The target is small ribosomal subunit protein bS6 from Oscillospiraceae.

Target sequence: MAKINENYEAMVIFSQKLDEEGVNALTTKFDDMIKANAENVELNVWGKRKLAYAINYETEGTYVLWSFNSKTEFPAELERVLGITDGVIRFLVTTK

Starting antibody Fv, with each chain numbered sequentially: VH: EVQLVESGGGLVQPGGSLRLSCAASGFTFSDYEMHWVRQAPGKGLEWVAGIEVEIDFKYYADSVKGRFTISADTSKNTAYLQMNSLRAEDTAVYYCARPEFEDGELKMYWGQGTLVTVSS VL: DIQMTQSPSSLSASVGDRVTITCRASQFIKNYELAWYQQKPGKAPKLLIYGASILASGVPSRFSGSGSGTDFTLTISSLQPEDFATYYCQQLELLSWTFGQGTKVEIK

Computed backbone of the complex, before any changes:
Amino acid sequence: MAKINENYEAMVIFSQKLDEEGVNALTTKFDDMIKANAENVELNVWGKRKLAYAINYETEGTYVLWSFNSKTEFPAELERVLGITDGVIRFLVTTK
Amino acid sequence: EVQLVESGGGLVQPGGSLRLSCAASGFTFSDYEMHWVRQAPGKGLEWVAGIEVEIDFKYYADSVKGRFTISADTSKNTAYLQMNSLRAEDTAVYYCARPEFEDGELKMYWGQGTLVTVSS
Amino acid sequence: DIQMTQSPSSLSASVGDRVTITCRASQFIKNYELAWYQQKPGKAPKLLIYGASILASGVPSRFSGSGSGTDFTLTISSLQPEDFATYYCQQLELLSWTFGQGTKVEIK
């Protein structure tokens, strides 16, 4: 297994339309995906917060943060899956 | 009333360091993003960095990544920009800015700016 | 990653003229990601338009925004003396901001 040498942080915002079960399902989906592709995975669920500006009539979202160490190729795949997943309204993945 | 006041600008040599401060009042500091935007003399606006204050999530422009650090101290209602390894092209007026989304409306608050001159 | 390119870089106009400034994104963006600012010398920028077409509070109705996708336009229907300034478009998404290079509107 090739050792990965970049630290990343992801901020992911789930739709306010999701109930607790829906938020938990998406959180688990991406937690599993990240743990399968990264090391030193930390998850922090901050919960519902106001958005800086509205997205399609949404004024709040559930903020979930991951930090992890992975190959430099993994963030692009994570962003791709985030971008096509219903219930994910915004995300940002960056080096830490 | 919302107010943002920058300070800490000045003259510095290339390779030097400065810390800028943005003192905030009139709102709950931890609920919002804080940003730094700079403008070189006679040039356009350039975004530098942003922070989601309460969760401490930071994002940087490529031009400053690894050299600048944005931070916030909620006990002082103050955001900071630590600038290291300064270059001549970092010479600019530095503004702090705060987006606020309230009742379906976006507002953007700006400070007055503080001048940083990197001279060699 | 996203580049915002304004056109023209400068223009000269008279009071009463209709002024049109364009902003092109290097890739498709959502309308809620697009804002316009006015800046006068020695002053901080002032928000004019957000969500591509929504007029900010306190901004005169002669200002309007339009467009979608990659092409956006700021229009001043009848230029006033106080409108001589530099105008910027901005793409914003969470903590990621990108400004256009600006368009200077000068007195003819």

All structures and outcomes here are computed predictions, and none was measured in an experiment.

## Trial 1

Heavy-chain E100 and F101, in CDR-H3, respectively graze target A52 and rest against target A52, Y53 and A54. Light-chain Y32, in CDR-L1, lies against target Y53 and I55. What does heavy-chain E100D+F101L with light-chain Y32E do?

Prediction: Computed binding goes up, and this design becomes the incumbent, the best so far. Heavy-chain D100 forms a salt bridge with target K50, and the backbone of heavy-chain L101 hydrogen-bonds to the same lysine. Light-chain E32 pairs with target R90 and bonds to the backbone of target N56. Matching acids to basic residues may help, though no replacement is isolated.

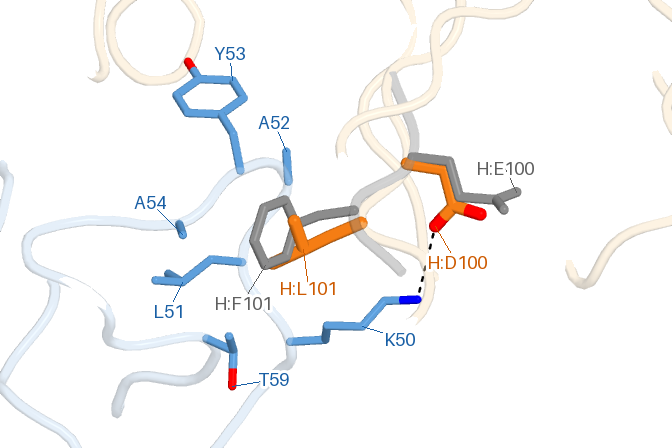
Heavy-chain F101L+E100D near target K50, A52 and Y53, with old side chains gray, new ones orange and target residues blue. The close-ups each come from a single predicted structure, whose polar contacts are dashed; the description keeps to bonds found in a majority of the models.

## Trial 2

Heavy-chain S30 (CDR-H1) skims target R49, while heavy-chain I55 (CDR-H2) nestles against target W46, R49, Y63 and L65. Heavy-chain L101 meets target K50, Y53, A54 and T59. How does heavy-chain S30T+I55Y+L101V fare?

Prediction: It ranks far lower than the incumbent. Heavy-chain T30 gains a backbone hydrogen bond to target R49, but heavy-chain Y55 loses target L65, and heavy-chain V101 gives up the bond to target K50. A bulky ring may fit poorly where isoleucine sat, although the other replacements could contribute.

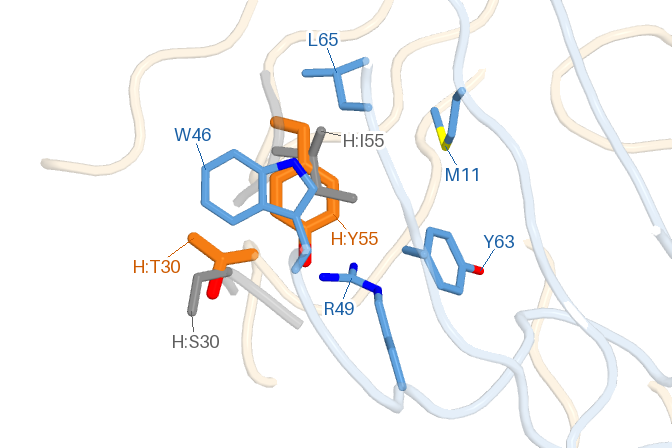
Heavy-chain I55Y+S30T with target W46, R49, Y63 and L65.

## Trial 3

Heavy-chain F57 (CDR-H2) covers target strand residues E9, A10, M11, L65, L92 and T94. Light-chain E33 (CDR-L1) just reaches target R90, and light-chain L92 (CDR-L3) leans on target Y53. What follows from heavy-chain F57D with light-chain E33L+L92A?

Prediction: Predicted affinity falls sharply. Heavy-chain D57 finds a salt bridge with target K96, but covers less of the strands and sits near the like charge of target E9. Light-chain L33 and A92 both contact target Y53. Putting an acid on a largely nonpolar patch is a plausible cause.

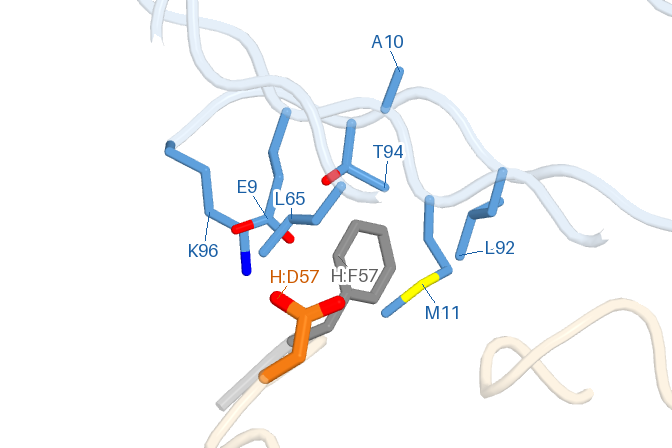
Heavy-chain F57D with target E9, M11, L65, L92 and K96.

## Trial 4

Heavy-chain L106, in CDR-H3, makes only glancing contact with target A52 and Y53. Does heavy-chain L106I change anything?

Prediction: Computed binding stays about level, and the incumbent remains. The isoleucine settles against target Y53, which gains hydrogen bonds from heavy-chain E33 and light-chain W97 but loses those from the backbone of light-chain E93 and L94. These shifts may cancel.

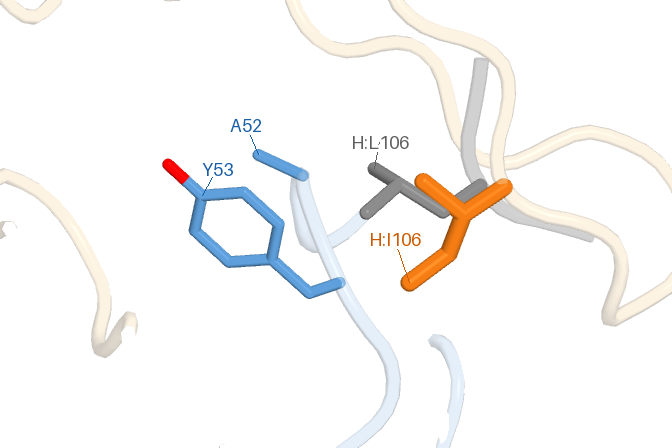
Heavy-chain L106I beside target A52 and Y53.

## Trial 5

The same leucine still sits at the fringe of target A52 and Y53. What about heavy-chain L106Q?

Prediction: This replacement is predicted to boost binding and is carried forward. The glutamine lies against target Y53 and hydrogen-bonds to the backbone of target A52. Isoleucine also reached the tyrosine without benefit, so the polar amide probably makes the difference.

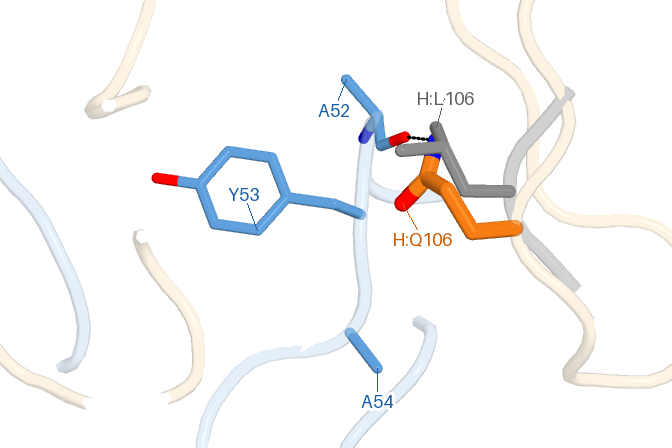
Heavy-chain L106Q beside target A52, Y53 and A54.

## Trial 6

Heavy-chain L101 now touches target L51, Y53, A54 and T59, while light-chain E33 forms a salt bridge with target R90. What happens with heavy-chain L101D and light-chain E33L?

Prediction: Predicted affinity is higher, making this the new incumbent. Heavy-chain D101 contacts target Y53 and bonds through its backbone to target K50. Light-chain L33 trades the salt bridge for nonpolar contact with target Y53 and I55. Heavy-chain D100 gains a backbone-to-backbone bond with target A52, while heavy-chain Q106 loses its bond there. A closer fit around this target loop may explain the gain, which belongs to the pair.

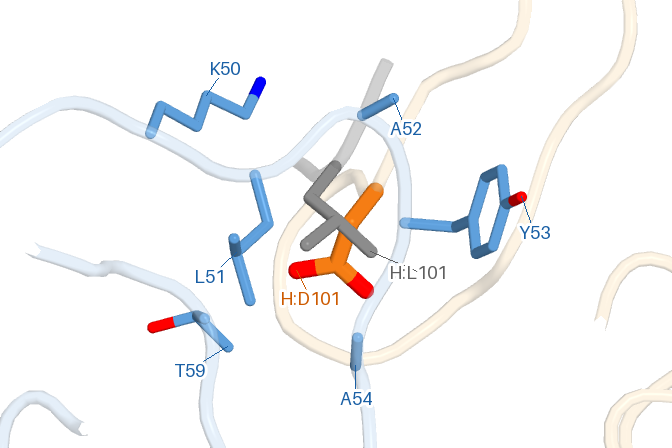
Heavy-chain L101D along the target segment from K50 to A54, with target T59.

## Trial 7

Light-chain L92 rests against target Y53, and its backbone hydrogen-bonds to target Y53 and R90. How does light-chain L92D compare?

Prediction: Computed binding goes down steeply. The aspartate keeps these contacts and even adds a hydrogen bond to target Y53, although heavy-chain D100 loses its backbone bond to target A52. The likely cost is stripping water from a charged group beside an aromatic ring, which a hydrogen bond may not repay.

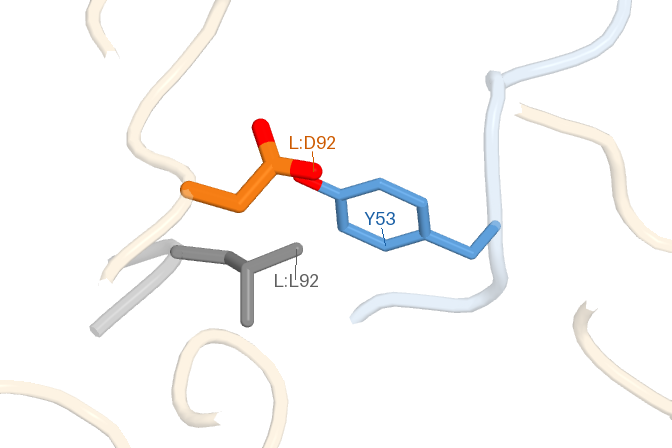
Light-chain L92D next to target Y53.

## Trial 8

Heavy-chain I55 sits against target W46, Y63 and L65, and light-chain L33 against target Y53 and I55. What comes of heavy-chain I55F with light-chain L33E?

Prediction: The pair ranks far lower. Heavy-chain F55 reaches further, adding target M11 and R49, while light-chain E33 leaves the target loop and only brushes target R90. Lost loop contact may matter, and so may crowding, since both aromatic residues tried at heavy-chain 55 appear in much weaker predictions.

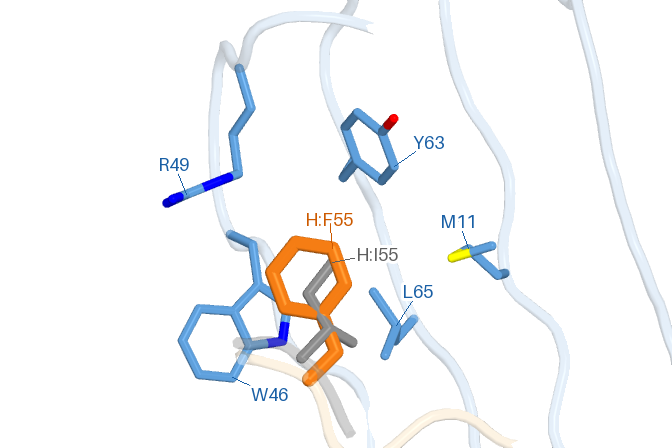
Heavy-chain I55F among target M11, W46, R49, Y63 and L65.

## Trial 9

Heavy-chain F57 spans the target strands from E9, A10 and M11 to L65, L92 and T94. Heavy-chain D101 engages target K50 and Y53. What is the effect of heavy-chain F57M+D101E?

Prediction: Predicted affinity is much lower. Heavy-chain M57 misses target A10 and T94, and heavy-chain E101 keeps the backbone bond to target K50 but leaves target Y53. A flexible chain may substitute poorly for a flat ring, though either replacement could be responsible.

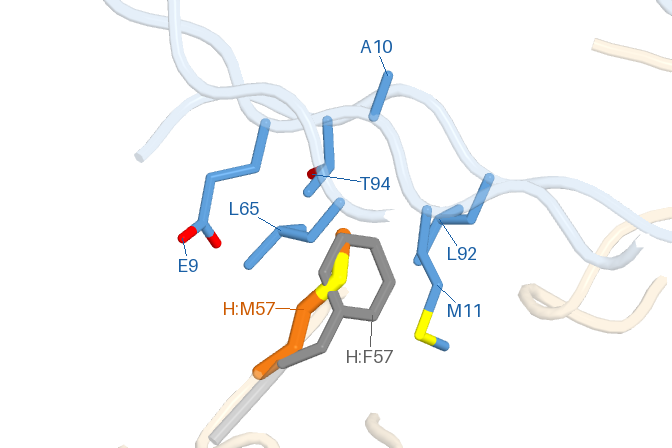
Heavy-chain F57M over target E9, A10, M11, L65, L92 and T94.

## Trial 10

Heavy-chain D100 has a salt bridge with target K50 and a backbone-to-backbone bond with target A52. Does the longer acid of heavy-chain D100E matter?

Prediction: It ranks about the same, so aspartate stays. The backbone bond survives and the salt bridge disappears, suggesting that this charge pair contributes little in the incumbent.

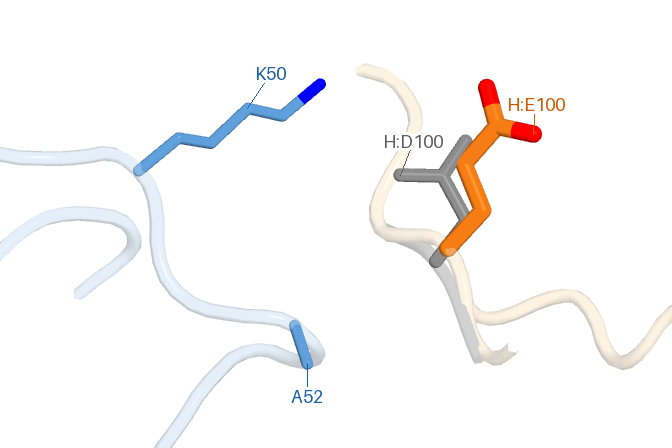
Heavy-chain D100E with target K50 and A52.

## Trial 11

Heavy-chain P99 (CDR-H3) lies against target A52 and Y53, and its neighbour D100 bonds to target K50 and A52. Light-chain L92 meets target Y53 and R90. Where does heavy-chain P99E+D100Q with light-chain L92Y rank?

Prediction: It ranks far lower. Heavy-chain E99 retains only target Y53, and heavy-chain Q100 loses its bonds to the target. Light-chain Y92 keeps the leucine's contacts, but light-chain W97 loses its hydrogen bond to target Y53. Removing proline may loosen CDR-H3, though the causes cannot be separated.

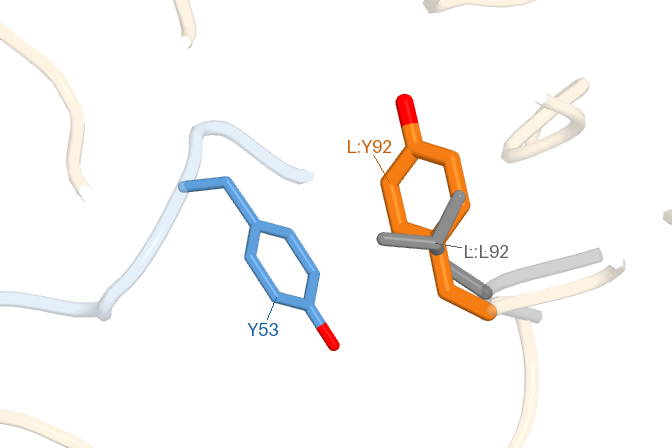
Light-chain L92Y next to target Y53.

## Trial 12

Heavy-chain S30 grazes target R49. In CDR-L3, light-chain L94 skims target Y53 and R90, and light-chain L95 contacts target M11, R90 and L92. What does heavy-chain S30T with light-chain L94V+L95P bring?

Prediction: Predicted affinity is essentially unchanged, and the incumbent holds. Heavy-chain T30 and light-chain V94 remain peripheral, while light-chain P95 keeps target R90 and L92 but loses target M11. These positions seem to tolerate modest changes that preserve polarity.

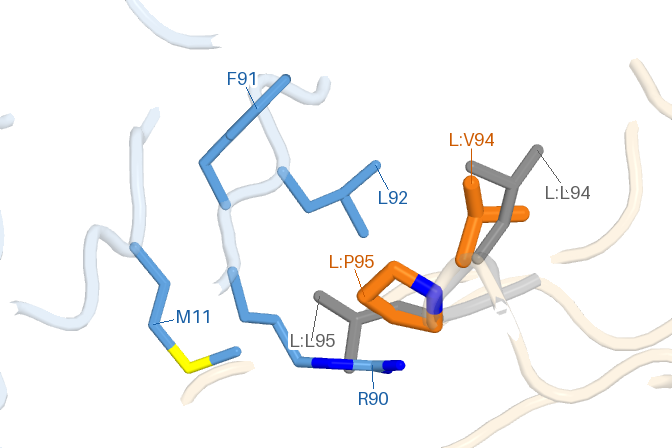
Light-chain L95P+L94V near target M11, R90, F91 and L92.

## Trial 13

Heavy-chain D100 bonds to target K50 and A52, and the backbone of light-chain L92 to target Y53 and R90. How does heavy-chain D100E fare alongside light-chain L92P?

Prediction: The combination is predicted to diminish binding greatly. Heavy-chain E100 now hardly reaches target A52, light-chain P92 loses the bond to target R90, and light-chain L33 slips off target Y53. Heavy-chain D100E alone was neutral, which points to the proline, whose rigid ring may distort CDR-L3.

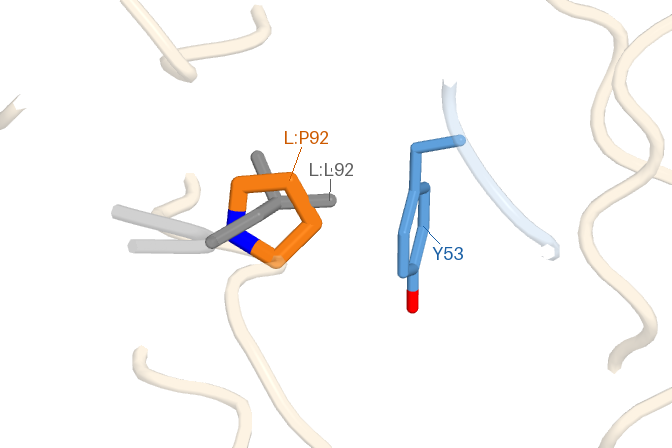
Light-chain L92P next to target Y53.

## Trial 14

Heavy-chain F57 and light-chain L95 both touch target M11 and L92, and heavy-chain P99 meets target A52 and Y53. What results from heavy-chain F57M+P99M with light-chain L95E?

Prediction: The design ranks far lower, and its placement on the target is too uncertain to read contacts from. Disturbing the strand and loop contacts together may be too much, but this is conjecture.

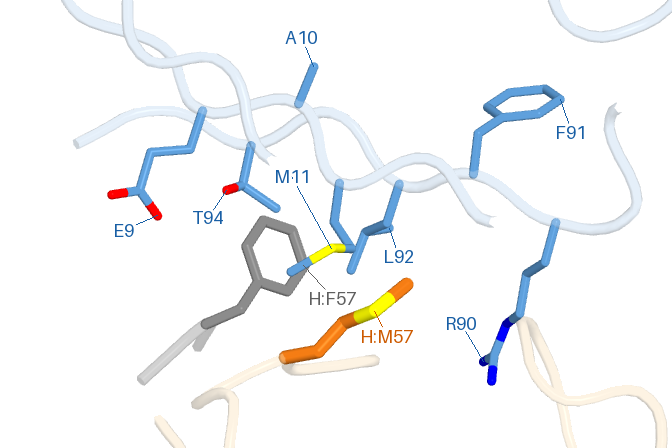
Heavy-chain F57M with target E9, A10, M11, L92 and T94.

## Trial 15

Heavy-chain E52 (CDR-H2) touches target M11 and forms a salt bridge with target R49. Light-chain N31 (CDR-L1) lies against target I55. What do heavy-chain E52D and light-chain N31F change?

Prediction: Computed binding holds roughly steady, and neither replacement is kept. Heavy-chain D52 preserves the salt bridge but loses target M11, while light-chain F31 extends to target N56 as well as I55. Either acid appears able to serve the arginine.

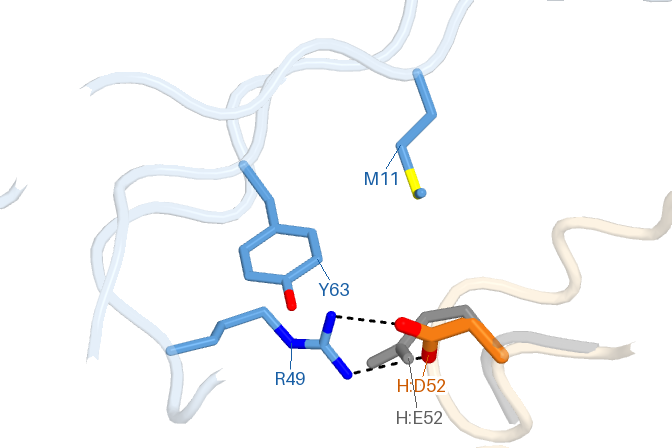
Heavy-chain E52D with target M11, R49 and Y63.

## What the predictions favor

The best design comes from trial 6, carrying heavy-chain E100D+F101D+L106Q and light-chain Y32E+E33L. It ranks far higher than the start, and its interface is predicted with confidence.

Final sequence: VH: EVQLVESGGGLVQPGGSLRLSCAASGFTFSDYEMHWVRQAPGKGLEWVAGIEVEIDFKYYADSVKGRFTISADTSKNTAYLQMNSLRAEDTAVYYCARPDDEDGEQKMYWGQGTLVTVSS VL: DIQMTQSPSSLSASVGDRVTITCRASQFIKNELLAWYQQKPGKAPKLLIYGASILASGVPSRFSGSGSGTDFTLTISSLQPEDFATYYCQQLELLSWTFGQGTKVEIK

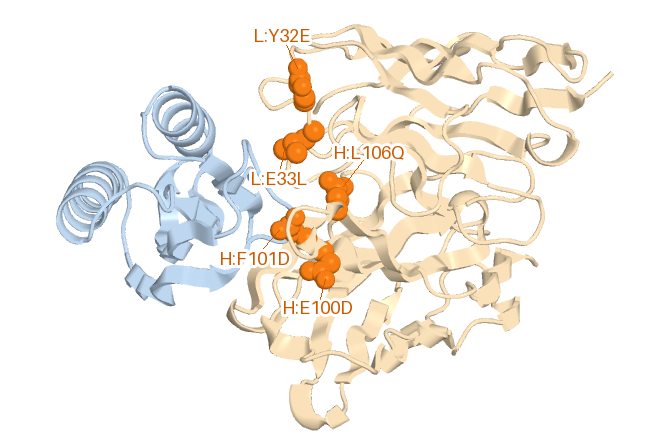
The whole final complex, with the target pale blue, the binder pale orange and side chains that differ from the start as orange spheres.

On the target strands, the predictions favor nonpolar cover: phenylalanine at heavy-chain 57 over target M11, L65 and L92, and isoleucine at heavy-chain 55 against target W46 and Y63. Acids at heavy-chain 52 and 54 pair with target R49, and framework heavy-chain K65 hydrogen-bonds to target T94 and T95.

Around the target loop bearing Y53, they favor leucines at light-chain 33 and 92, proline at heavy-chain 99, either acid at heavy-chain 100, aspartate at heavy-chain 101 and glutamine at heavy-chain 106. Backbone hydrogen bonds from the binder reach target K50, A52, Y53 and R90.

The clearest thing to avoid is aspartate at light-chain 92, followed by proline there. Aromatics at heavy-chain 55 and replacements of heavy-chain F57 or P99 also look unfavorable, although they were tried only in combinations. An added hydrogen bond or salt bridge does not by itself ensure higher predicted affinity.